# Fitting a helical minibinder to a kinase PH domain

We start with an 84-residue helical minibinder that lays its second helix across the strands and loops of its target, the PH domain of the RAC serine/threonine-protein kinase from Drosophila melanogaster.

The target sequence: QVVKEGWLMKRGEHIKNWRQRYFVLHSDGRLMGYRSKPADSASTPSDFLLNNFTVRGCQIMTVDRPKPFTFIIRGLQWTTVIERTFAVESELERQQWTEAIRNVSS

The starting binder: GLEELIRRAKEKYRELKREIEEERDREIKRKLKLALRKLGDKIMELKDEVEYVEGPEEERELEEYFRRELEELKREIEELLRSV

This is the structural model for those sequences.
């Protein structure tokens, strides 16, 4: 079940620029990111699905560098700790996203 | 190049998926499924980075990184399939 969805600026893991991806947060803790908004089947693997990780058990950090309204998710994905960095356009949007993630992470 | 790396990794993904269907040992099958997920995640990561490469130096650095990562995963898979 989709809990929240929308466009996020995501920082690249190797090329440290900001790219816009459409993210869908599911009630089971999957956070899936797409090149563009998926039609009707947001959970289907495809060539424009570019991010798929769990937020269950994650830590959420908020910072305002290098961009205002940045949040960082740090968690365990399989056997590897990952960290993903996102930014939105307002404090309200940041609070809405981080609260939604927190609600499904436990 | 990077596009060739993606193509080869996708071919390996499909190959591993077929190997998993044929594997009868439950523990080996479980480990291969984990390797398949790791490979899929690495392919997604590479695809996420490729469109933002801004020059040949970045391309070479990214290619070296992903080639190394994919080779390591290939060795892991081959070790699991080595049950002669």
């Amino acid at each position: 079940q989709v809990v929240k969805e929308g466009w996020l600026m995501k920082r690249g893991e190797h090329i440290k620029n900001w790219r816009q991806r459409y993210f869908v947060l599911h009630s089971d803790g999957r956070l899936m990111g797409y090149r563009s908004k998926p039609a009707d089947s947001a959970s289907t693997p495809s060539d424009f699905l570019l991010n798929n990780f769990t937020v269950r058990g994650c830590q959420i950090m908020t910072v305002d560098r290098p961009k205002p309204f940045t949040f960082i998710i740090r968690g365990l994905q399989w056997t590897t700790v990952i960290e993903r960095t996102f930014a939105v356009e307002s404090e309200l949007e940041r609070q809405q996203w981080t609260e939604a993630i927190r609600n499904v992470s436990s | 190049g990077l596009e060739e790396l993606i193509r080869r990794a996708k071919e390996k993904y499909r190959e591993l998926k077929r190997e998993i269907e044929e594997e009868r040992d439950r523990e080996i099958k479980r480990k291969l499924k984990l390797a398949l997920r790791k490979l899929g995640d690495k392919i997604m990561e590479l695809k996420d980075e490729v469109e933002y490469v801004e020059g040949p130096e970045e391309e070479r650095e990214l290619e070296e990184y992903f080639r190394r990562e994919l080779e390591e995963l290939k060795r892991e898979i081959e070790e699991l399939l080595r049950s002669v």

Every structure and binding outcome here comes from computation, not measurement.

At one end of helix 2, the binder's L34, R37 and D41 meet target W78. In the middle, M44 rests against target L49 through N52. Further along, D48, E49 and E51 face a basic patch of target K10, R19, R21 and R35, while helix 3 covers target H14. Each variant is built on the best design so far, the working design, and compared with it.

## The H14 loop, W78 and the basic patch

We begin with L34→R + E49→F. Binder L34 lies against target W78. E49 nestles against the target's G12 to H14, hydrogen-bonds to the backbone of E13, H14 and I15, and forms a salt bridge with R19. Predicted affinity falls sharply, and the binder can no longer be placed reliably. Phenylalanine cannot make those polar bonds, though either substitution could be responsible.

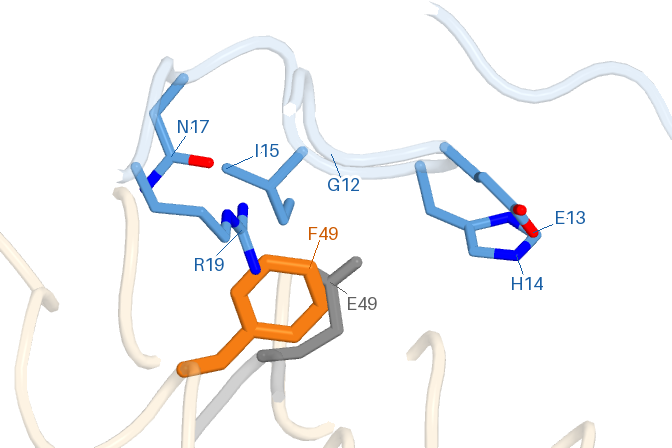
E49→F, with the old side chain gray, the new one orange, and target G12 to I15, N17 and R19 blue. Here and below, any dashes link polar atoms that lie close in one sampled model; only those that persist from model to model count as bonds in the text.

E49→S changes only that glutamate, with its bonds to the target loop and R19. This is predicted to destabilize the complex severely, leaving no trustworthy arrangement to inspect. Serine is short and uncharged, so the starting design probably depends on the carboxylate's reach or charge.

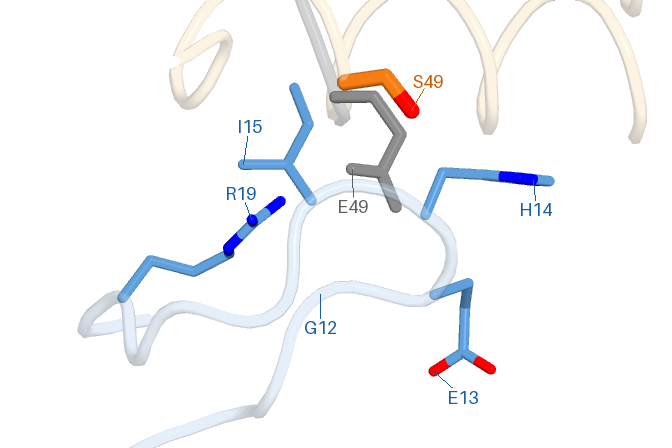
E49→S, overlaid on the earlier design's pose, beside target G12 to I15 and R19.

D41→V replaces the helix 2 aspartate that hydrogen-bonds to target W78. Predicted affinity falls. Valine still touches the tryptophan, while binder E45 trades its hydrogen bond with target H14 for a salt bridge with target R84. Nonpolar contact seems a poor replacement for the original bond.

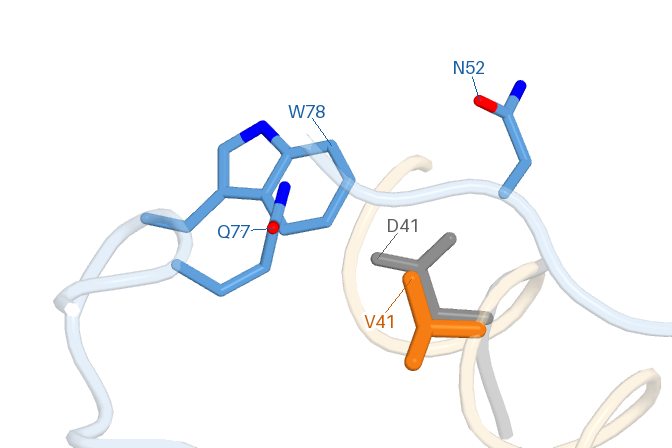
D41→V near target N52, Q77 and W78.

Next comes R37→W + E49→Y, changing an arginine that leans on target W78 and the glutamate that holds the H14 loop. Predicted affinity falls steeply, and no dependable binding mode emerges. An aromatic ring may suit the loop's backbone poorly, but we cannot separate that from the new tryptophan's effect.

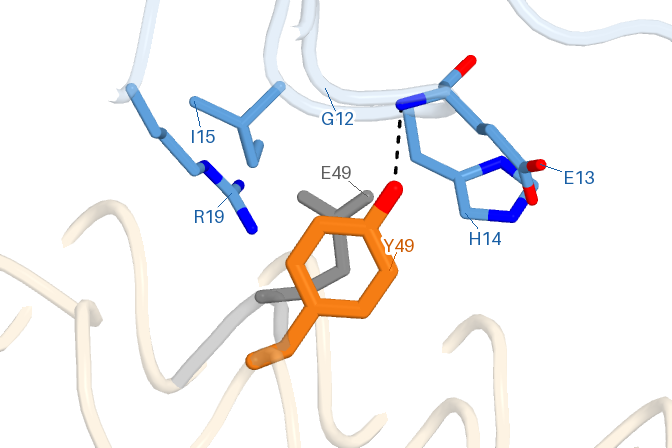
E49→Y with target G12 to I15 and R19.

In E51→R + L62→K, the old glutamate pairs with target R21 and R35, and the old leucine, on helix 3, contacts target H14. The pair is predicted to destabilize the complex greatly, and the binder's position becomes uncertain. Placing arginine opposite arginines is a plausible cost, as is putting a charge into a nonpolar contact. Our working design remains the starting sequence.

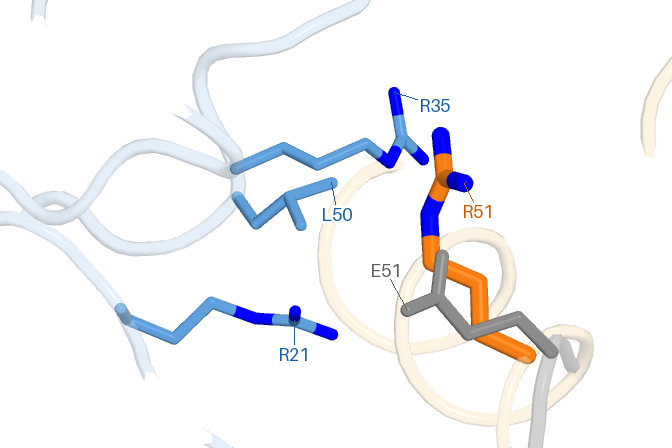
E51→R, superimposed on the earlier design's pose, facing target R21, R35 and L50.

## The rim at N17 and D47

E54→Q takes us to the binder's loop after helix 2, where the glutamate only grazes target N17. Predicted affinity rises, and Q54 joins the working design. The glutamine has no persistent partner at this stage, but binder Y52 gains contact with target I15. Removing a charge may help the loop settle, although the contacts offer no direct explanation.

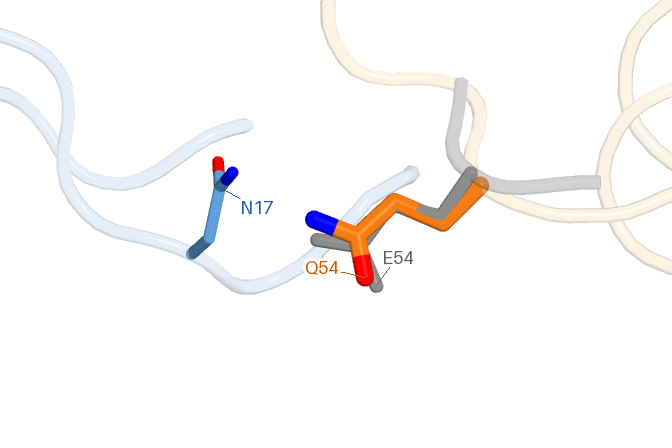
E54→Q beside target N17.

On helix 1, K10→M replaces the binder lysine that forms a salt bridge with target D47. Predicted affinity is essentially unchanged. Methionine makes no lasting contact, and binder E45 now rests against target H14. That salt bridge appears dispensable, but with nothing gained, the lysine stays.

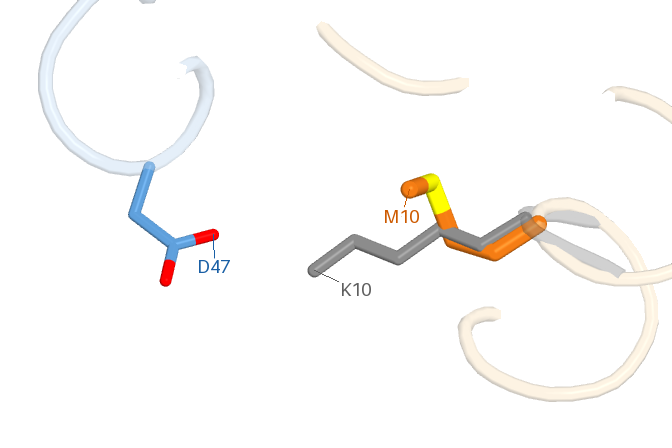
Binder K10→M opposite target D47.

## Along helix 2

Now consider D48→L + E49→W. Binder D48 forms salt bridges with target K10 and R21, shares a backbone hydrogen bond with R19 and touches L50; E49 holds the target's H14 loop and R19. Predicted affinity falls a long way, with no credible placement of the binder. Exchanging neighboring acids for bulky hydrophobic groups probably spoils the match to the basic patch.

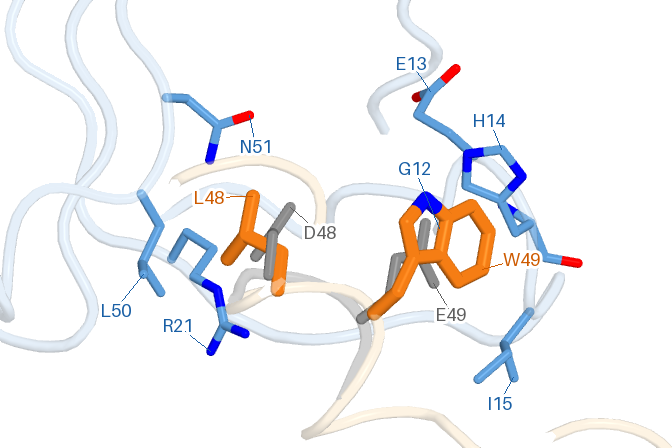
D48→L + E49→W, laid over the earlier design's pose, with target G12 to I15, R21, L50 and N51.

R37→A trims the long side chain lying against target W78. The substitution is predicted to destabilize the complex. Alanine no longer reaches the target, binder D41 loses its hydrogen bond to W78, and binder V53 leaves target I15. New contacts, from binder K38, E45 and D48 to target T79, E13 and R19 respectively, do not make up the difference. The arginine may both cover the indole ring and hold it in place for D41.

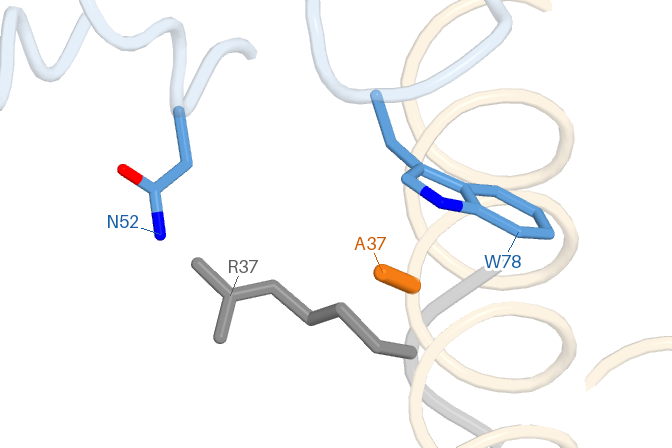
R37→A near target N52 and W78.

With K47→V, we change a binder lysine that touches target L50 and forms a salt bridge with target D47. Predicted affinity holds about level, and the variant is set aside. Valine keeps only the L50 contact, and binder M44 loses touch with target N51. Again, a charge pair with D47 seems to matter little.

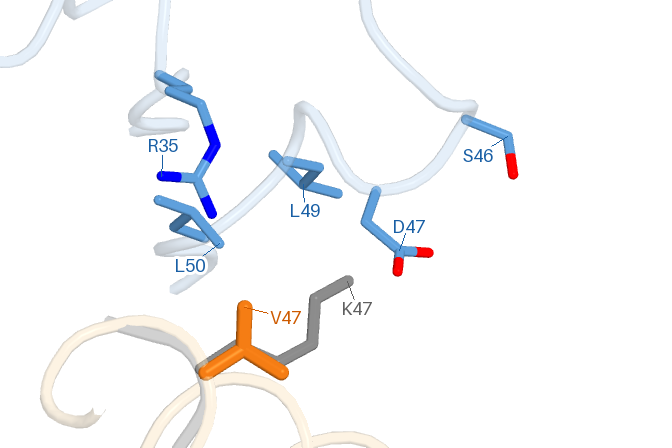
Binder K47→V among target R35, S46, D47, L49 and L50.

E49→S returns, now with Q54 present, replacing the glutamate bonded to the target's loop backbone and R19. Predicted affinity falls heavily, and the modelled arrangement is unreliable. This working design apparently still needs the glutamate as an anchor.

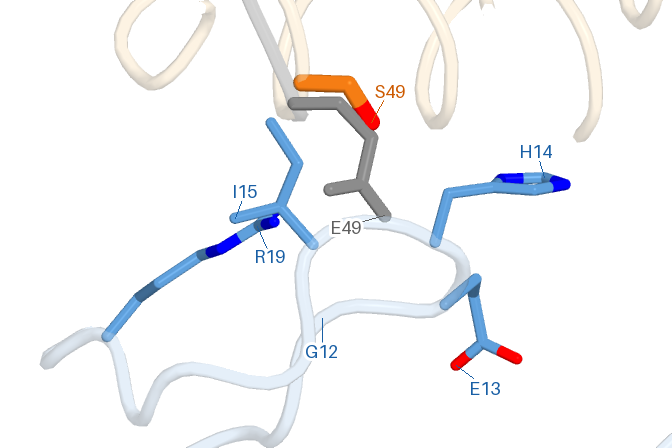
E49→S next to target G12 to I15 and R19.

D48→P + E49→Y exchanges the aspartate paired with target K10 and R21, along with that same loop-binding glutamate. Together they are predicted to destabilize the complex strongly, and no contacts can be read with confidence. Both charges are gone, and proline, which lacks a backbone amide hydrogen, may also distort helix 2.

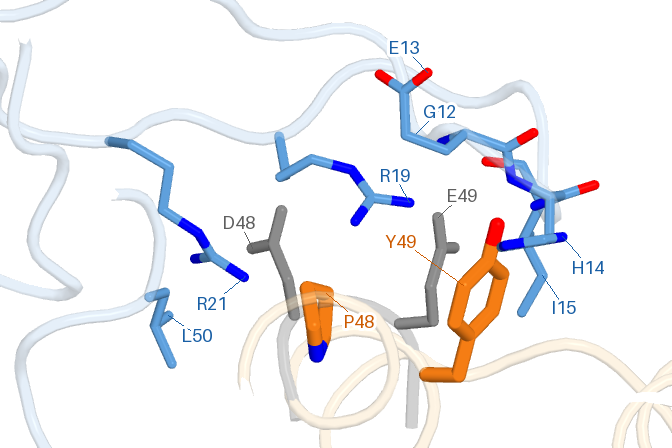
D48→P + E49→Y, overlaid on the earlier design's pose, with target G12 to I15, R19, R21 and L50.

In K47→R + E51→D, the old lysine meets target D47 and L50, and the old glutamate bridges target R21 and R35. Predicted affinity rises, and both substitutions are carried forward. Binder R47 keeps the lysine's contacts and adds hydrogen bonds to the backbone of target S46, D47 and L49, despite sitting near the like-charged target R35. D51 retains only the R35 bridge. Arginine's broad array of hydrogen-bond donors is an attractive explanation, but the gain belongs to the pair.

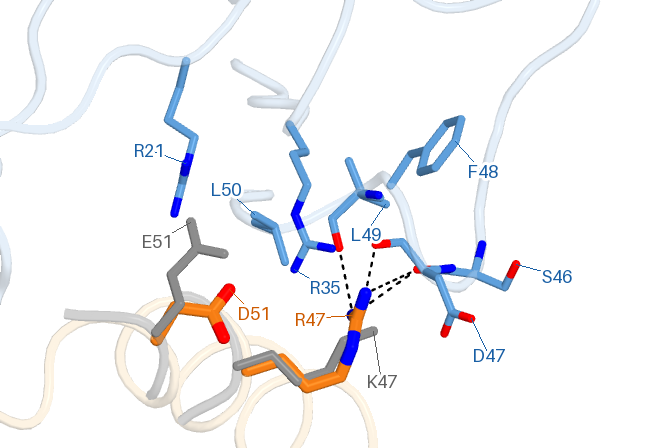
K47→R + E51→D with target R21, R35 and S46 to L50.

## Around H14 and I15, and the neighboring contacts

E61→Y alters a helix 3 glutamate that has no regular contact with the target. It is predicted to stabilize the complex, so Y61 enters the working design. The tyrosine merely brushes target H14. Elsewhere, binder E49 gains contact with target G12 and I15, Y52 gains a backbone hydrogen bond with target N17, and Y52 and V53 release I15. The benefit may come indirectly, through a shift in how the target loop is seated.

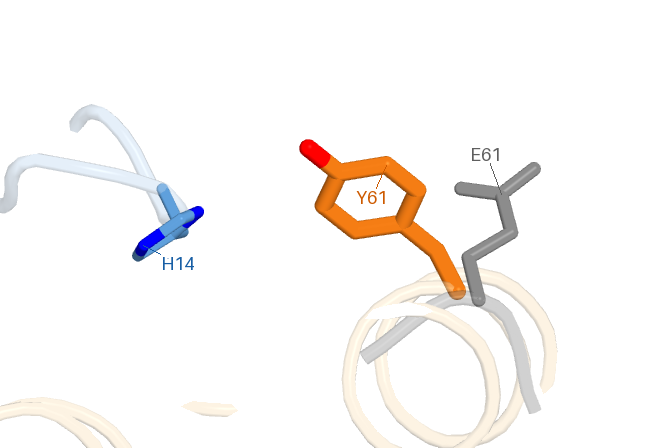
E61→Y beside target H14.

Now take E49→S + G55→N. The glutamate still bonds to the target's E13 to I15 backbone and R19, while the glycine, in the binder's loop, has no consistent partner. Predicted affinity rises, and the working design takes both.

S49 only skims target H14, and N55 makes no sustained contact. Binder D51, however, gains a backbone hydrogen bond with target R19, plus packing and a salt bridge with R21. Binder E45 loses its packing against H14, and D48 its backbone bond with R19. Since serine alone is so costly in earlier designs, context evidently matters. N55, the substitutions adopted in between, or both may allow a seating that no longer needs the glutamate.

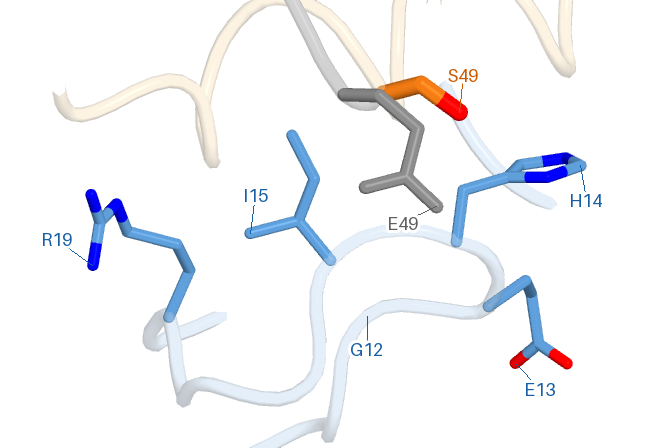
E49→S facing target G12 to I15 and R19.

D48→N + S49→T changes the aspartate that pairs with target K10 and R21, and the serine at the edge of target H14. Predicted affinity falls drastically, with no convincing bound arrangement. Asparagine keeps roughly the aspartate's shape without its charge, which suggests the salt bridges matter, though threonine's branched side chain could also disturb the helix.

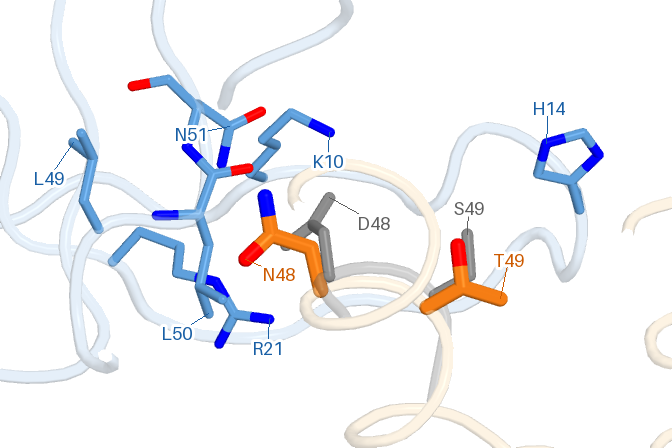
D48→N + S49→T, set on the earlier design's pose, with target K10, H14, R21 and L49 to N51.

L34→T + E58→D involves a helix 2 leucine now in only faint contact with target W78, and a helix 3 glutamate lying against target I15. Predicted affinity hardly moves, and neither is kept. T34 contacts W78 and D58 stays against I15, while binder V53 loses its I15 contact. Both positions seem to tolerate smaller side chains, unless opposing effects cancel.

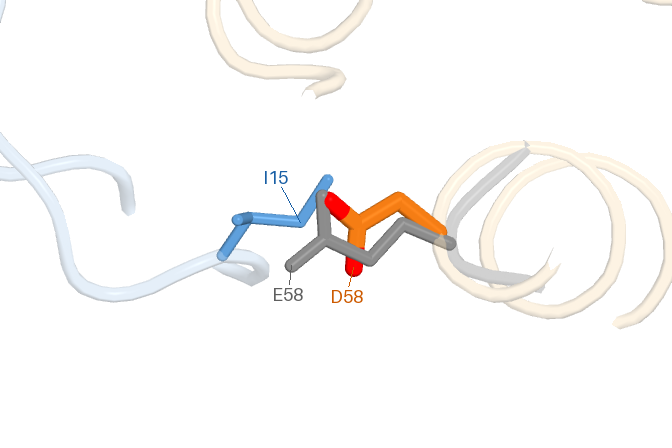
E58→D next to target I15.

## The whole interface

The best design overall carries K47→R + E49→S + E51→D + E54→Q + G55→N + E61→Y. Its predicted affinity is far above that of the start, and its interface is modelled with confidence.

Its sequence: GLEELIRRAKEKYRELKREIEEERDREIKRKLKLALRKLGDKIMELRDSVDYVQNPEEERYLEEYFRRELEELKREIEELLRSV

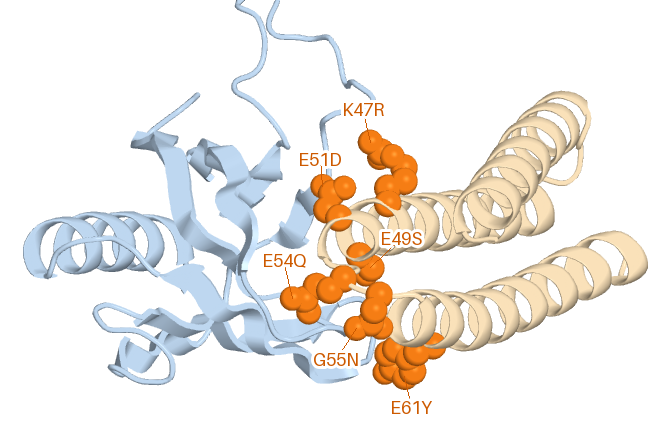
The final complex, with the target pale blue, the binder pale orange, and side chains that differ from the start as orange spheres.

So what does this target want? The predictions favor acids facing its basic patch: binder D48 against target K10 and R21, and binder D51 against R21 and R35. Alongside D51, they favor an arginine at 47 that reaches the target's backbone. At target W78, they prefer the long R37 to alanine and the hydrogen-bonding D41 to valine.

Nonpolar and aromatic side chains complete the modelled interface: binder M44 on target L49 to N52, Y52 among target residues including I15, W18 and R19, and L62, Y65 and F66 around target H14. None of these is varied alone. At the rim, glutamine at 54 and tyrosine at 61 each improve predicted affinity over glutamate.

The predictions argue against variants that remove the charge at 48, reverse it at 51, or put an aromatic ring at 49, although each of those comes with a second substitution. At 49, they favor keeping glutamate on the target's loop backbone unless the rest of the design supports serine, as it appears to in the final sequence.